Client: The target is a DUF2203 domain-containing protein from Planctomycetota: MGSEKDASDSQSAEKQFTVDSANKTLPLVRAIVRDIVELYRDVSERKSRLEGLRKRRGKSSQSQDDPYREEVEQIQQDLDKDVAKLQGFVDELNDIGIELKDPAVGLVDFPTQMDGKTAFLCWQLGETEVQFWHTVEAGYANKEPLTTRPTDHAV

The starting nanobody, numbered sequentially, is: QVQLVESGGGLVQAGDSLRLSCAASGLPSSFNVMGWFRQAPGREREFVASIHLDFGPTYGTDSVKGRFAISRDNAKNTMYLQMNSLKPEDTAVYYCAARSFWTRRNKYDYWGQGTQVTVSS

Consultant: Every structure and outcome here is a computer prediction, not a measurement.

Client: What does the first round, F55W, W102L, R104T and N106W, do to the nanobody?

Consultant: It is predicted to bind far worse, with no reliable pose. Originally, F55 in CDR2 rests against target V43, K47 and V83, while W102 in CDR3 covers target Y40, L86, V90, L100 and P103. Reshaping both hydrophobic contacts together may be too disruptive.

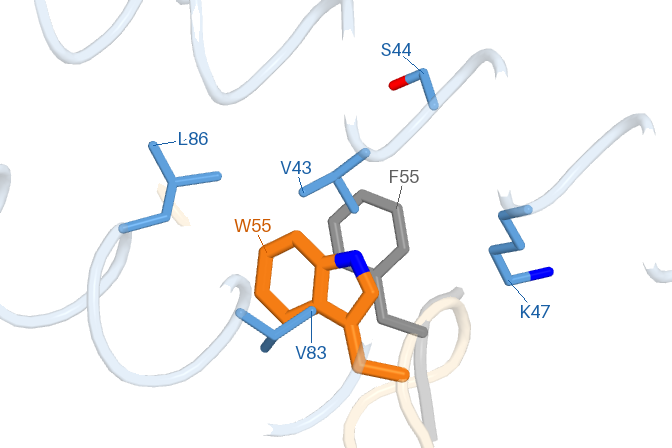
F55W beside target V43, K47 and V83, with the old side chain gray, the new orange and target residues blue. Throughout, dashed lines are the polar contacts of just the one model drawn; only those that persist from model to model count as bonds in the text.

Client: What about F55I, R99G and F101L?

Consultant: They underperform badly in silico, leaving the placement uncertain. Glycine cannot keep R99's salt bridge to target E4 or its hydrogen bond to Q87. Replacing both rings may also loosen the packing around target V83.

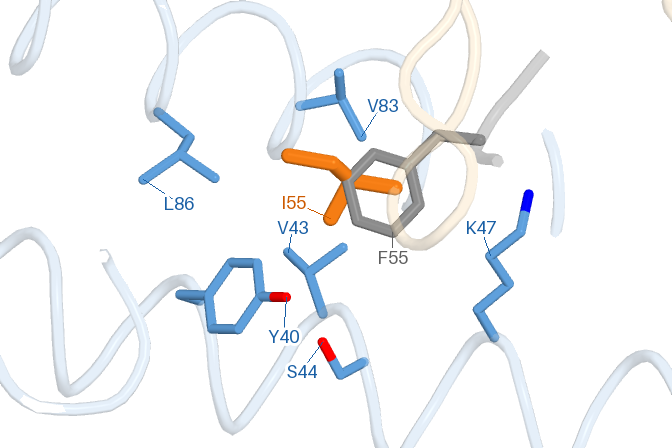
F55I near target Y40, V43, K47 and V83.

Client: Next, P57S, T58S and R105S?

Consultant: These are predicted to boost binding greatly and become the best design so far. S57 adds a hydrogen bond to target D80, which proline cannot donate. S105 trades arginine's salt bridge with target D91 for side-chain and backbone hydrogen bonds to it, while S58 makes no lasting contact. The pose shifts: the backbones of binder F101 and T103 bond to target Q87, and binder R104 pairs with target D95. Shortening residue 105 may let CDR3 settle closer, though no substitution is isolated.

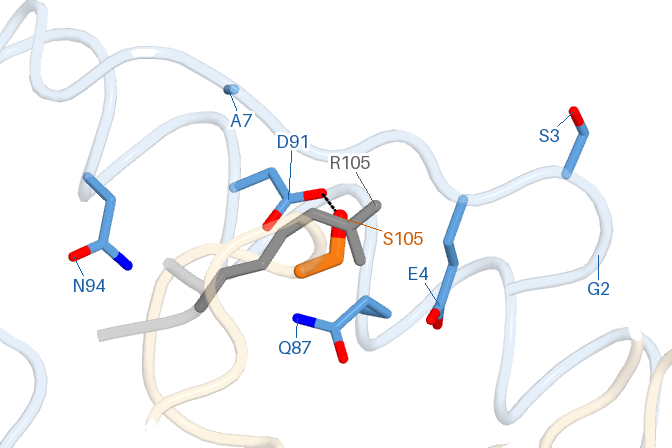
R105S near target E4, Q87 and D91.

Client: Building on that, F55Y, R99S, R104G and S105N?

Consultant: This variant scores far below the best design so far and has no dependable pose. It removes the arginines bonding to target Q87 and D95, alters the serine at target D91, and adds a hydroxyl to a largely hydrophobic contact. Any could be responsible.

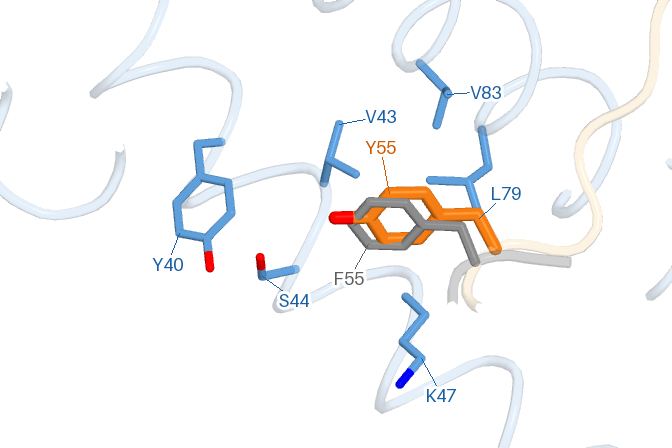
F55Y near target Y40, V43, K47 and V83.

Client: And V33Q, G56Q and R99S?

Consultant: The combination is computed to be strongly unfavorable. The pose moves, Q56 bonds to target R54 and Q76, and Q33 in CDR1 grazes target Q87. S99 loses arginine's hydrogen bond to that glutamine, and the new contacts apparently fail to compensate.

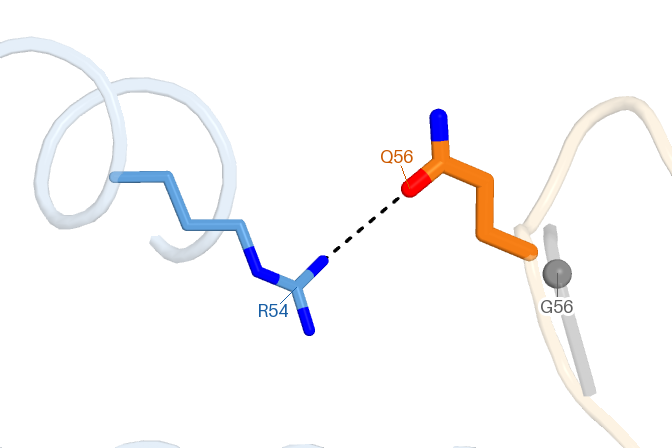
G56Q with target R54.

Client: How do G56T, Y59T, F101D and S105G fare?

Consultant: They are predicted to diminish binding sharply, with no trustworthy pose. F101 lies against target V83, L86 and Q87, where burying an aspartate would probably be costly. G105 also lacks the hydroxyl that bonds to target D91.

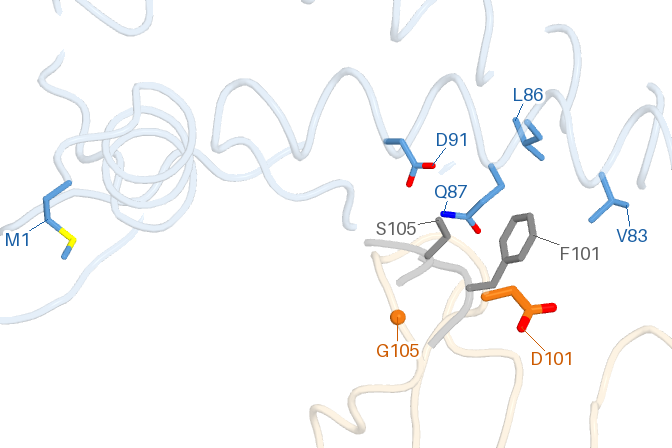
F101D and S105G near target V83, L86, Q87 and D91.

Client: What happens with H52Y, G56H, W102L and N106Y?

Consultant: This set outperforms the best design so far in silico and replaces it. Where histidine only brushes target V83, Y52 packs against it and hydrogen-bonds to Q87. H56 bonds to target E51 and Q76, and Y106 to D95. L102 gives up target Y40, L86 and V90, lying along L100, K101 and P103 with a backbone bond to N94. In the shifted pose, binder F55 and F101 both reach target Y40, perhaps using room the tryptophan vacates. W102L also appears in the first round, so its companions evidently matter.

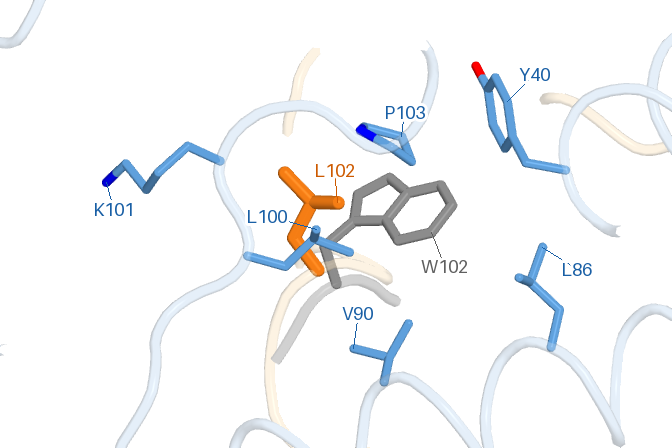
W102L among target Y40, L86, V90, L100, K101 and P103.

Client: From there, F55M, R99K, L102R and R104M?

Consultant: The result is predicted to bind much worse, and its position is unresolved. F55's ring now spans target Y40, V43, V83 and L86, which flexible methionine may fill poorly. R102 would bring positive charge beside target K101, and lysine may not reproduce R99's bond to target Q87.

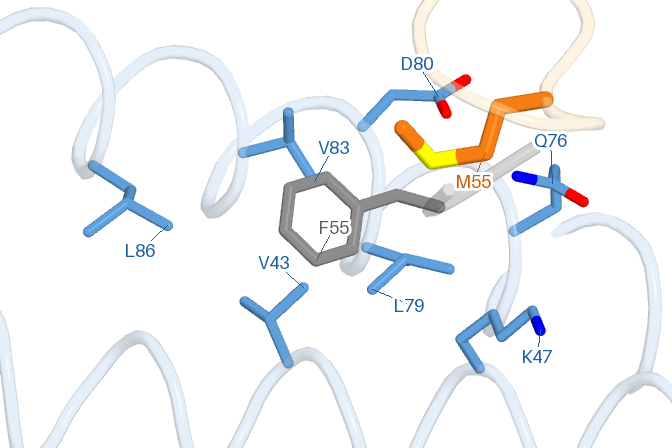
F55M, overlaid on the earlier pose, near target V43, V83 and L86.

Client: What of S58L, T103D and Y106N?

Consultant: They score well below the best design so far, without a credible pose. T103's backbone bonds to target Q87, and aspartate there could be repelled by target D91. Y106's bond to target D95 is also at stake, while S58 hardly meets the target.

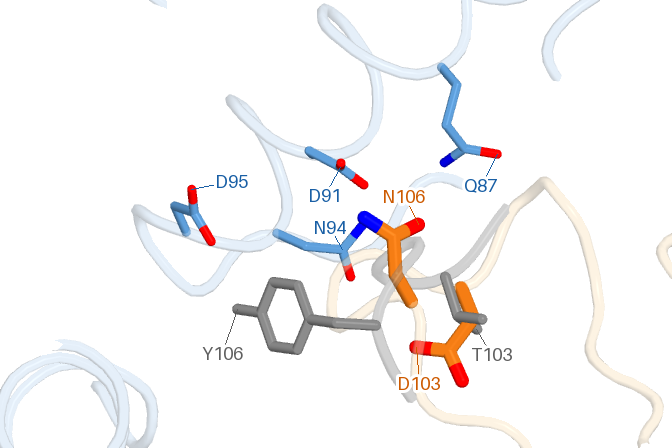
T103D and Y106N, overlaid on the earlier pose, near target Q87, D91 and D95.

Client: Suppose we revert with H56G, L102W and S105R?

Consultant: That is computed to be highly unfavorable. G56 loses the bonds to target E51 and Q76. W102 reclaims target Y40 and L86, while binder F101 leaves the former and F55 the latter. R105 restores the salt bridge to target D91 but loses serine's hydrogen bonds. The bulky CDR3 residues may force a poorer seating.

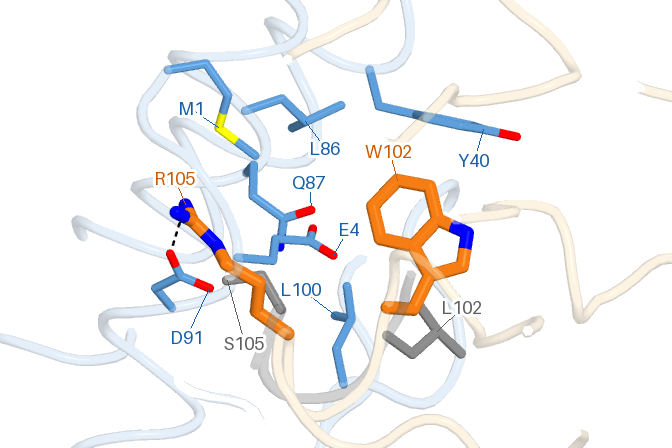
L102W and S105R near target Y40, L86, Q87, D91 and L100.

Client: How about Y52N, D54T and H56K?

Consultant: This CDR2 variant underperforms by a wide margin in silico, with no clear pose. Asparagine probably cannot span target V83 and Q87 as Y52 does. K56 could pair with target E51, but would also approach positively charged K47.

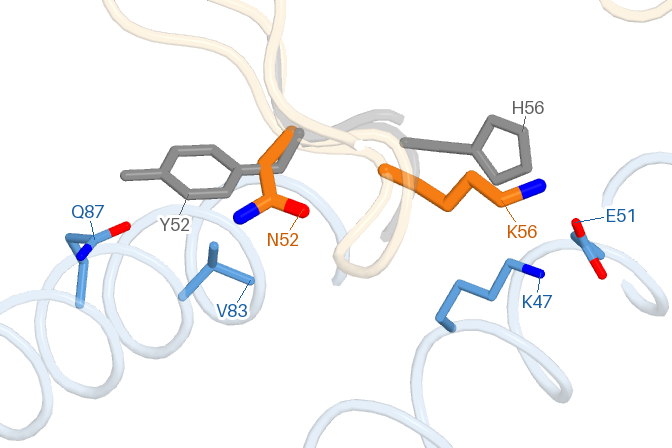
H56K and Y52N, overlaid on the earlier pose, near target K47, E51, V83 and Q87.

Client: And D54S, F55L, F101D and L102R?

Consultant: Predicted binding drops steeply, and no convincing pose emerges. Both phenylalanines covering target Y40 and L86 disappear, and charges replace hydrophobic residues at 101 and 102. That plausibly matters more than D54's glancing contact with target K47.

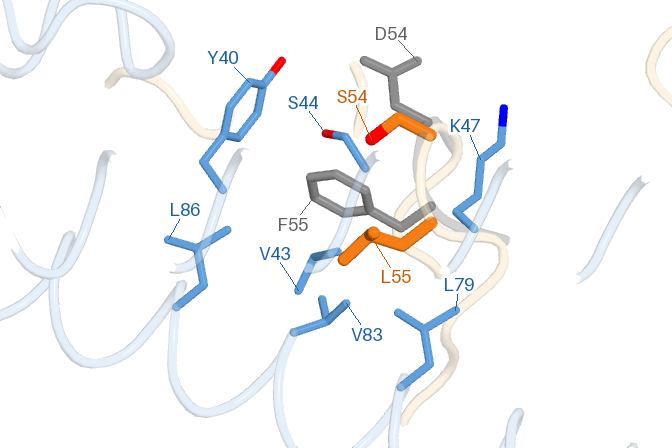
F55L and D54S, overlaid on the earlier pose, near target Y40, K47, V83 and L86.

Client: What do H56G, L102M and Y106N give?

Consultant: A variant predicted to bind better, which becomes the best design so far. M102 keeps leucine's contacts with target N94, L100, K101 and P103. G56 and N106 surrender their predecessors' hydrogen bonds, but binder R104 now forms salt bridges with target D91 and D95, which may explain the gain. H56G and Y106N are thus tolerable here, shifting suspicion to their partners in earlier rounds.

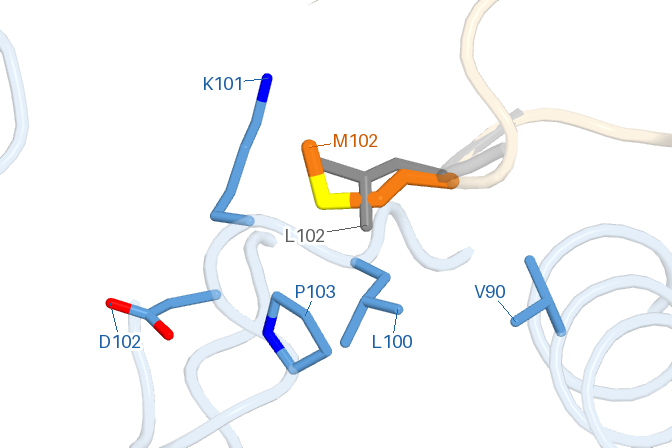
L102M beside target V90, L100, K101 and P103.

Client: Then Y52W, D54N and M102D?

Consultant: They are predicted to diminish binding severely, leaving the pose in doubt. Tryptophan lacks Y52's hydroxyl for bonding to target Q87, and aspartate seems ill suited to packing between target L100 and P103.

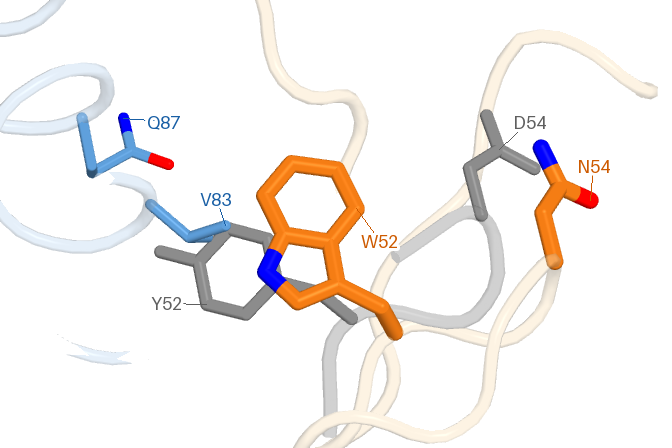
Y52W and D54N, overlaid on the earlier pose, near target V83 and Q87.

Client: And R99E, R104S and K107V?

Consultant: These score far below the best design so far, with no reliable placement. Serine cannot make R104's salt bridges to target D91 and D95, and E99 reverses the charge beside target Q87. K107 only skims target A13, so the arginines are likelier causes.

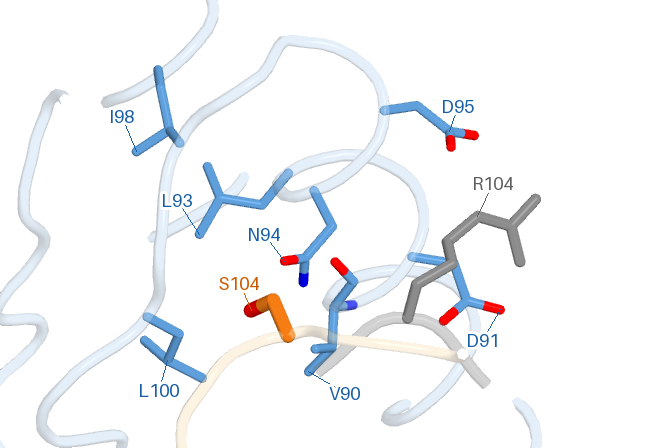
R104S, overlaid on the earlier pose, near target D91, N94 and D95.

Client: Which design comes out best overall?

Consultant: The one carrying H52Y, P57S, T58S, W102M and R105S, predicted to bind far better than the start, with a confidently modelled interface: QVQLVESGGGLVQAGDSLRLSCAASGLPSSFNVMGWFRQAPGREREFVASIYLDFGSSYGTDSVKGRFAISRDNAKNTMYLQMNSLKPEDTAVYYCAARSFMTRSNKYDYWGQGTQVTVSS

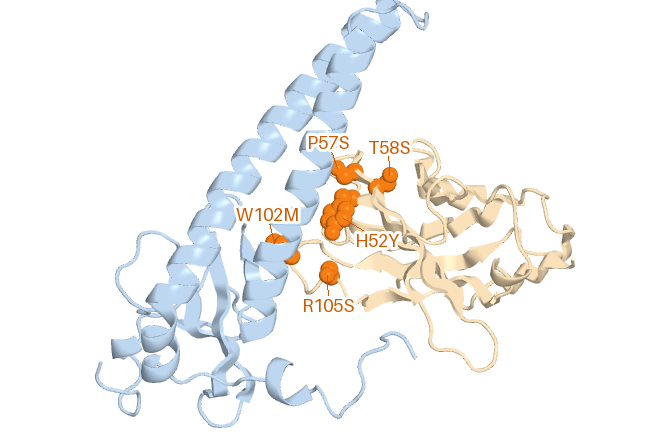
The final complex, with the target pale blue, the binder pale orange and side chains differing from the start as orange spheres.

Client: So what does this target want from a binder?

Consultant: The predictions favor phenylalanines at binder 55 and 101, covering the hydrophobic patch of target Y40, V43, V83, L86 and V90. Beside them, they prefer methionine or leucine at 102, against target L100 to P103.

Target Q87 is the polar hub, bonded by binder Y52, R99 and the backbones of 101 and 103. Among the target's acids, D80 suits binder S57 and Y59, D91 suits a small serine at 105, and R104 bridges D91 and D95.

The predictions argue against replacing either phenylalanine or those arginines, putting charge at 101 to 103, or restoring bulk at 102 and 105 together. Extra hydrogen bonds from 56 and 106 appear dispensable. Because substitutions always come in groups, each single-position preference remains an inference.